Target, an OmdA domain containing protein from Mycobacteriaceae: MTEREVLDVRAPEHWEQWLEANHDTASDVWVRLFNKAAGDVPLGYGEAVEIALCFGWIDSLARGYDEVSRIQRFSPRTPKSAWSKSNVDRVTRLIESGRMRPQGLRHVDAAKAEGRWPPIQADGGTP

Starting antibody Fv: VH: QVQLVQSGAEVKKPGASVKVSCKAFGYTFAKYDLHWVRQAPGQGLEWVGWIWNGDGDTNYAQKFQGRVTMTRDTSISTAYMELSRLRSDDTAVYYCARDHQPKDPTVIWGQGTMVTVSS VL: DIQMTQSPSSVSASVGDRVTIACRASESIDKDLNWYQQRPGKAPQLLIYAASKLQSGVPSRFSGSGSGTDFTLTINSLQPEDFATYYCQQEHSRPLTFGGGTKLEIK

The site lay mainly on target strands spanning Ser60 to Arg73, with loop residues such as Met1 and Asn35 alongside. It combined the positive charges of Arg63, Arg70 and Arg73 with accessible backbone and an acidic patch at Asp66 and Glu67. Numbering is sequential along each chain and follows no antibody scheme. Binding was never measured; all structures and outcomes here were computed predictions.

## Trial 1

Heavy-chain p.Trp52Ser, p.Pro102Ser and p.Lys103Asn were made together in the starting design, the first reference. Trp52 had rested against target Asn35, Gly64 and Val68 through Arg70, and Pro102 against target Met1 and Ile71; Lys103 had no steady partner.

The binder bearing these mutations was predicted to engage the target far less tightly than the reference and was dropped. It could not be placed reliably on the target. Lost surface contact or a more flexible CDR-H3 may have contributed, but no single mutation could be blamed.

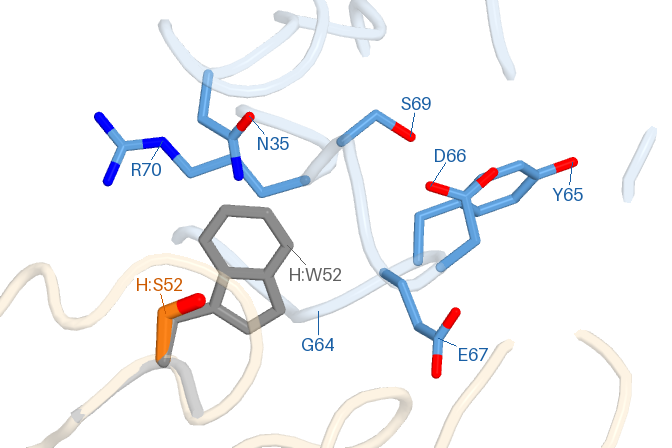
Heavy-chain p.Trp52Ser is overlaid on the earlier pose, with the old side chain gray, the new one orange and target residues, including Asn35, Gly64 and Arg70, blue. These views use one predicted model apiece and draw its polar contacts as dashes; the discussion ignores those that don't recur across predictions.

## Trial 2

Light-chain p.Glu91Ser replaced a CDR-L3 glutamate that had formed a salt bridge with target Arg63.

The variant was flagged as probably binding far more loosely in the model, so the reference stood. No dependable binding geometry emerged. Serine is short and neutral, which suggested that Arg63 needed a negative charge within reach of this position.

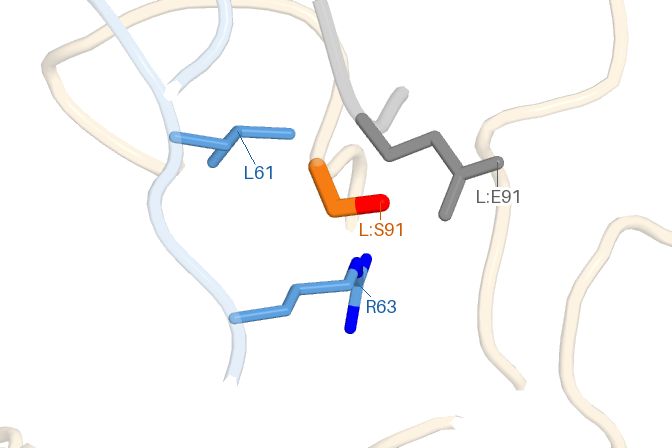
Light-chain p.Glu91Ser is shown with target Leu61 and Arg63.

## Trial 3

Heavy-chain p.Gln101Gly removed a CDR-H3 side chain that had hydrogen-bonded to the backbone of target Gly64.

Adding this mutation was expected to make binding much weaker, and it was not kept. The modelled placement became uncertain. Glycine both removes side-chain contact and frees the backbone, so the cost need not have come from the hydrogen bond itself.

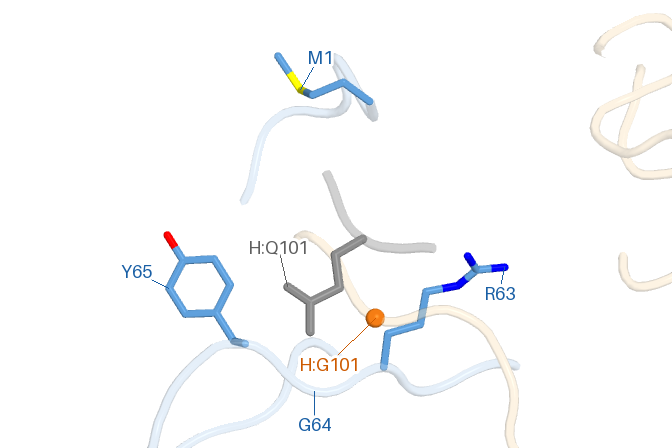
Heavy-chain p.Gln101Gly is shown with target Met1, Arg63, Gly64 and Tyr65.

## Trial 4

Heavy-chain p.His100Arg changed the neighbouring residue, which had hydrogen-bonded to target Arg63 through both backbone and side chain.

Predicted affinity was higher than the reference's, and this variant took its place. Arg100 kept the backbone bond and lay against target Arg63, despite their like charges. Arginines can stack when nearby acids offset their repulsion, as heavy-chain Asp99 and light-chain Glu91 may have done, though the contacts did not fully explain the gain.

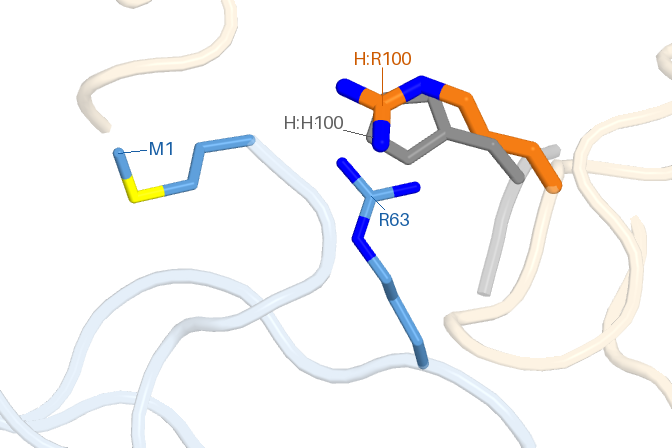
Heavy-chain p.His100Arg is shown with target Met1 and Arg63.

## Trial 5

Heavy-chain p.Gln101Thr was combined with light-chain p.Asp30Ser and p.Arg94Tyr. Gln101 had bonded to the target's Gly64 backbone and leaned on Gly64 and Tyr65. Asp30 had no lasting contact, while Arg94 had hydrogen-bonded to the target's Ser60 backbone.

The binder bearing all three was predicted to engage the target more tightly and became the reference. Tyr94 covered target Ser60 and Leu61 and hydrogen-bonded to the Ala62 backbone. Thr101 touched target Gly64 without the former bond, and Ser30 remained unengaged. Heavy-chain Asp33 and Arg100 stopped packing against target Arg63, with Arg100 now meeting target Met1. Tyrosine's ring and hydroxyl plausibly suited the exposed strand, and branched threonine may have steadied CDR-H3, but their contributions were not separated.

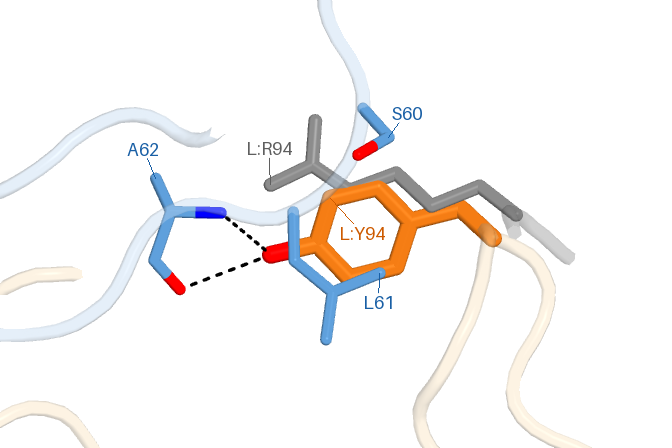
Light-chain p.Arg94Tyr is shown with target Ser60, Leu61 and Ala62.

## Trial 6

Heavy-chain p.Thr28Ala and p.Arg100Glu accompanied light-chain p.Lys53Tyr. Thr28 had contacted target Glu67, Arg100 had rested on target Met1 near Arg63, and Lys53 had grazed target Glu3.

The prediction flagged this set as probably looser than the reference, and it was discarded. Glu100 formed a salt bridge with target Arg63 and bonded to the Met1 backbone, while Tyr53 met target Thr2. However, Ala28 scarcely reached target Glu67, light-chain His92 lost its bond to target Arg73, and light-chain Leu96 left target Leu61. These losses may have outweighed the attractive new charge pair.

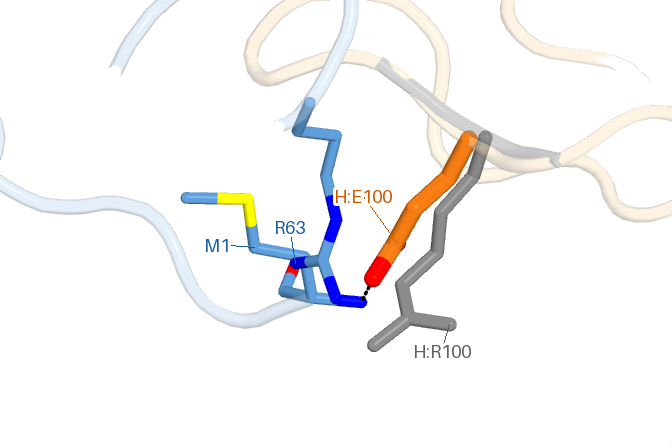
Heavy-chain p.Arg100Glu is shown with target Met1 and Arg63.

## Trial 7

Heavy-chain p.Ala30Lys lengthened a CDR-H1 residue that had only brushed target Asp66.

Adding it was expected to leave binding about the same, and the reference was retained. Lysine skimmed target Asp66 and Glu67 without forming a salt bridge. Its charge probably stayed in water, gaining little from the acidic patch.

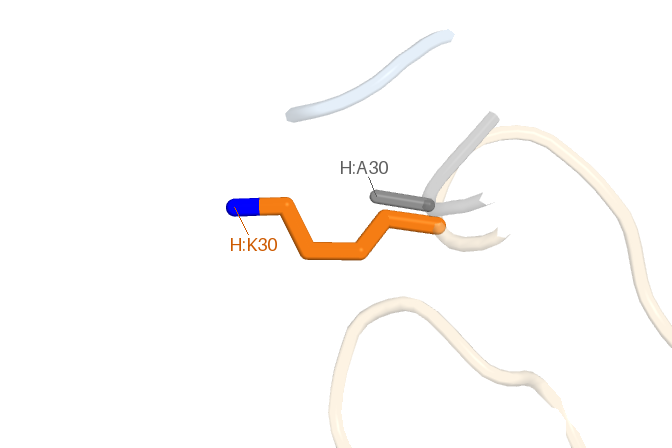
Heavy-chain p.Ala30Lys is shown with no target residue near enough to draw.

## Trial 8

Heavy-chain p.Trp52Glu and p.Lys103Gly were joined by light-chain p.Glu91Asp. Trp52 had covered target Asn35, Gly64, Ser69 and Arg70, Lys103 had grazed target Tyr65, and Glu91 had paired with target Arg63.

The variant's computed affinity was lower than the reference's, so it was set aside. Glu52 contacted only target Arg70, forming a salt bridge, Asp91 preserved the bridge to target Arg63, and Gly103 had no steady partner. New bonds formed elsewhere to the target backbone, but packing against target Met1 and Leu61 was lost. Reduced packing or glycine's flexibility could have been responsible.

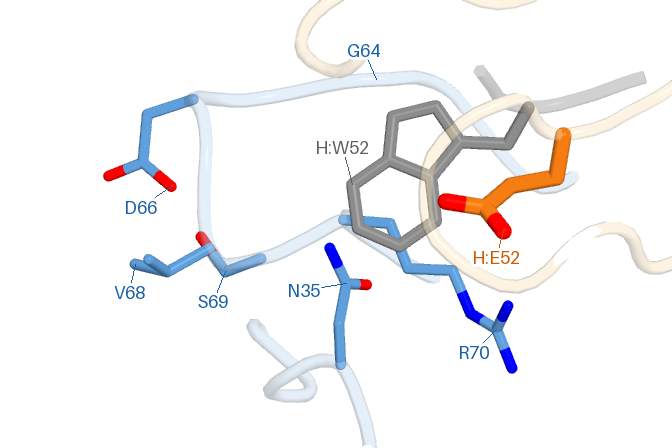
Heavy-chain p.Trp52Glu is shown with target residues including Asn35, Gly64, Ser69 and Arg70.

## Trial 9

Heavy-chain p.Asp99Pro replaced the CDR-H3 acid that had formed a salt bridge with target Arg63.

The binder bearing proline was predicted to engage the target far less tightly than the reference and was dropped. Pro99 hardly reached Arg63, heavy-chain Arg100 no longer lay near that target residue, and light-chain Leu96 lost target Leu61. The missing charge was a likely cause, although proline also constrains the backbone.

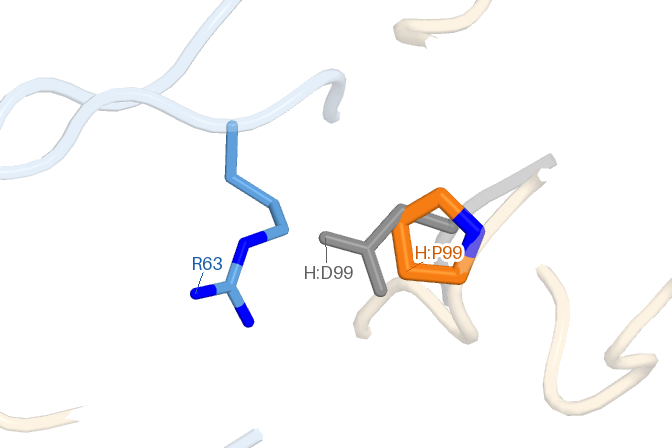
Heavy-chain p.Asp99Pro is shown with target Arg63.

## Trial 10

Heavy-chain p.Asp99Leu exchanged the same partner of target Arg63 for a similarly branched, nonpolar residue.

This mutation was flagged as probably much looser in the model, leaving the reference unchanged. Leu99 made no sustained target contact, and the losses elsewhere matched those with proline. Because leucine lacks proline's backbone constraint, the pair of results pointed to the lost salt bridge.

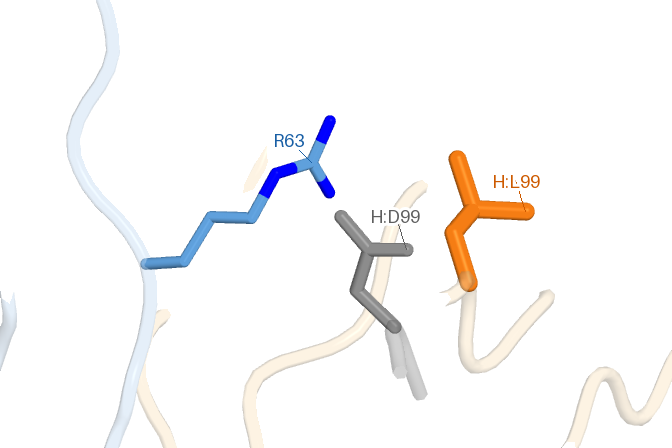
Heavy-chain p.Asp99Leu is shown with target Arg63.

## Trial 11

Heavy-chain p.Asp99Leu and p.Arg100His were combined with light-chain p.Tyr94Glu. Asp99 had paired with target Arg63, Arg100 had touched target Met1, and Tyr94 had lain along target Ser60 to Ala62.

Adding these mutations was expected to weaken binding greatly, and none was kept. His100 hydrogen-bonded to target Met1 and Arg63, and Glu94 to the target backbone at Ser60 and Ala62. Leu99 only brushed target Arg63, and CDR-H1 lost packing against the acidic patch. The new bonds apparently could not replace Asp99, whose mutation to leucine had been very costly alone.

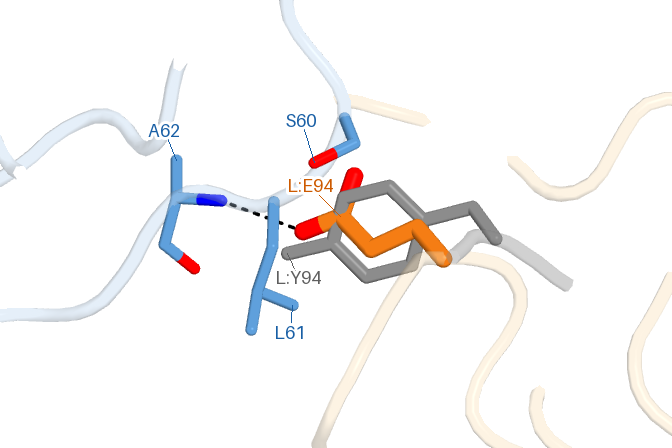
Light-chain p.Tyr94Glu is shown with target Ser60, Leu61 and Ala62.

## Trial 12

Heavy-chain p.Ala30Leu placed a larger nonpolar side chain where alanine had grazed target Asp66.

Predicted affinity was higher, and the variant became the reference. Leu30 made only glancing contact with target Asp66 and Glu67, while heavy-chain Trp52 gained a hydrogen bond to target Asn35. Lysine had touched the same residues without benefit, so direct contacts did not explain the result; leucine may have subtly repositioned the loops.

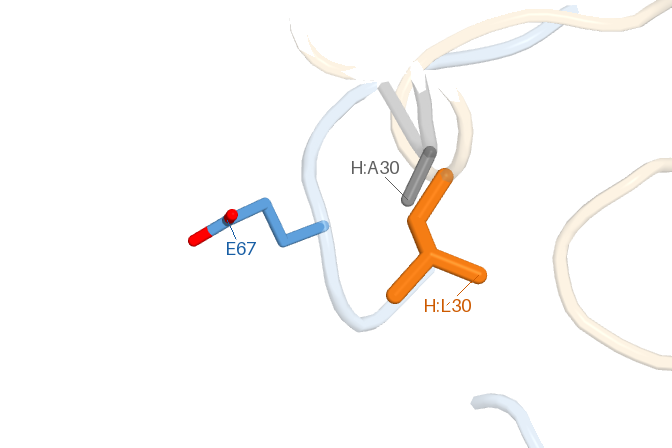
Heavy-chain p.Ala30Leu is shown with target Glu67.

## Trial 13

Heavy-chain p.Pro102Val replaced the proline seated against target Tyr65 and Ile71.

The binder bearing valine was predicted to engage the target less tightly than the reference and was not retained. Val102 kept both contacts and added a backbone-to-backbone hydrogen bond with target Gly64, but the binder shifted. Heavy-chain Lys31 traded packing against target Asp66 for a salt bridge with Glu67, heavy-chain Asp55 gained contacts, and heavy-chain Thr28 and Trp52 lost some packing. Proline's rigid ring may have held a more favorable arrangement.

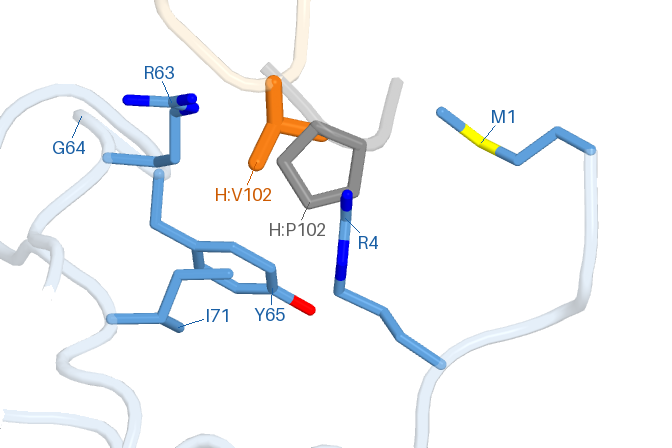
Heavy-chain p.Pro102Val is shown with target residues including Gly64, Tyr65 and Ile71.

## Trial 14

Heavy-chain p.Trp50Tyr, p.Trp52Asp and p.Gly54Asn all fell in CDR-H2. Trp50 had rested on target Ala62, Trp52 had contacted target Asn35, Gly64, Ser69 and Arg70, and Gly54 had brushed target Asn35.

The set was flagged as probably indistinguishable in predicted binding from the reference, which stayed. Tyr50 and Asn54 made only marginal contacts. Target Arg70 gained salt bridges with heavy-chain Asp52 and Asp33 and lost its bridge with heavy-chain Asp57. Either charge pairing compensated for the tryptophans, or they contributed less than their size suggested.

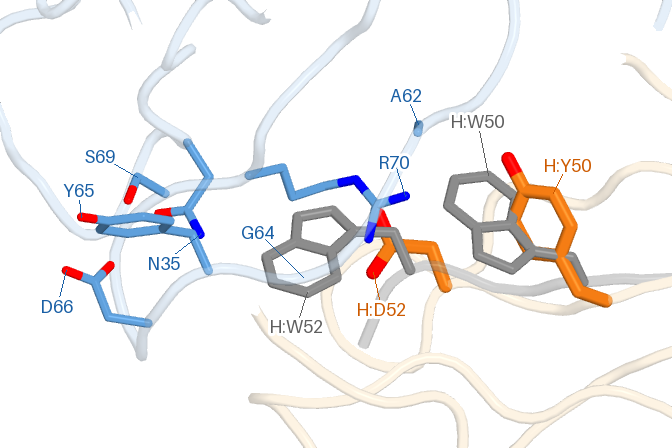
Heavy-chain p.Trp52Asp and p.Trp50Tyr are shown with target residues including Asn35, Ala62 and Arg70.

## Trial 15

Heavy-chain p.Trp52Asn alone replaced the ring that had hydrogen-bonded to target Asn35 and lain against it, Gly64, Ser69 and Arg70.

Adding this mutation was expected to make little difference to binding, and it was not adopted. Asn52 merely grazed target Arg70. Tryptophan's broad contact therefore seemed dispensable in this background, which cautioned against blaming position 52 alone in trials 1 and 8, or crediting its hydrogen bond in trial 12.

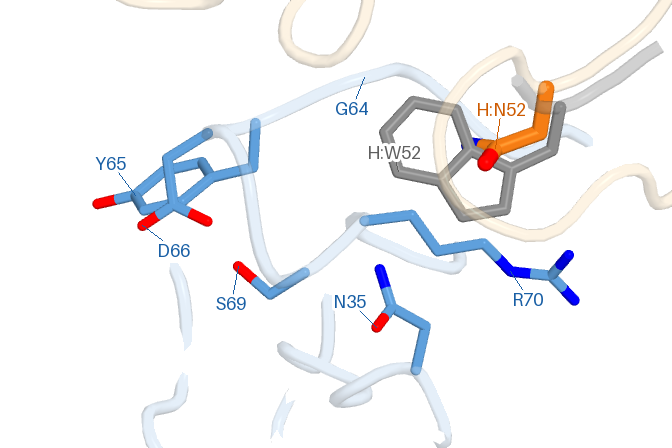
Heavy-chain p.Trp52Asn is shown with target residues including Asn35, Gly64, Ser69 and Arg70.

## The resulting design

The best design overall came from trial 12: VH: QVQLVQSGAEVKKPGASVKVSCKAFGYTFLKYDLHWVRQAPGQGLEWVGWIWNGDGDTNYAQKFQGRVTMTRDTSISTAYMELSRLRSDDTAVYYCARDRTPKDPTVIWGQGTMVTVSS VL: DIQMTQSPSSVSASVGDRVTIACRASESISKDLNWYQQRPGKAPQLLIYAASKLQSGVPSRFSGSGSGTDFTLTINSLQPEDFATYYCQQEHSYPLTFGGGTKLEIK

It carried heavy-chain p.Ala30Leu, p.His100Arg and p.Gln101Thr with light-chain p.Asp30Ser and p.Arg94Tyr. Its interface was modelled with confidence, and its predicted binding was far better than that of the starting design.

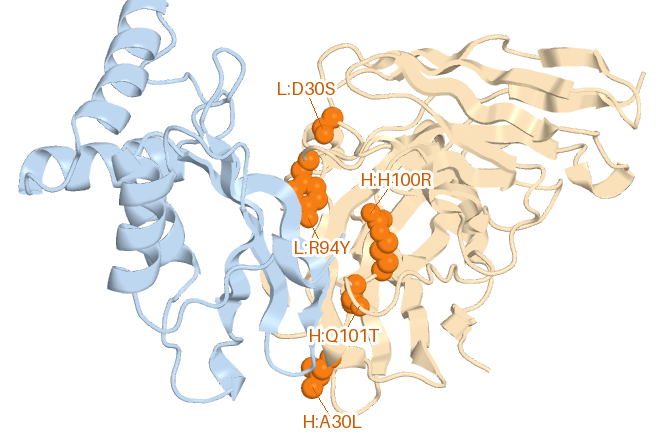
The whole final complex is shown with the target pale blue, the binder pale orange and side chains that differ from the start as orange spheres.

Above all, the predictions favored acids at heavy-chain 99 and light-chain 91, both paired with target Arg63. In CDR-H3 they preferred arginine to histidine at 100, a side chain against target Gly64 at 101, and proline to valine at 102, beside target Tyr65 and Ile71. Heavy-chain Thr101 and light-chain Tyr94, the latter along target Leu61 and Ala62, were supported only as part of a combination. Leucine was preferred at heavy-chain 30 for unclear reasons, while heavy-chain 52 tolerated the smaller, polar asparagine. Heavy-chain Asp55 and Asp57 paired with target Arg70, and the light-chain His92 backbone bonded to target Arg73, although these positions were never varied.

The changes to avoid, according to the predictions, were neutralizing either acidic partner of target Arg63, putting glycine at heavy-chain 101, and gaining a new polar bond at the expense of the surrounding fit.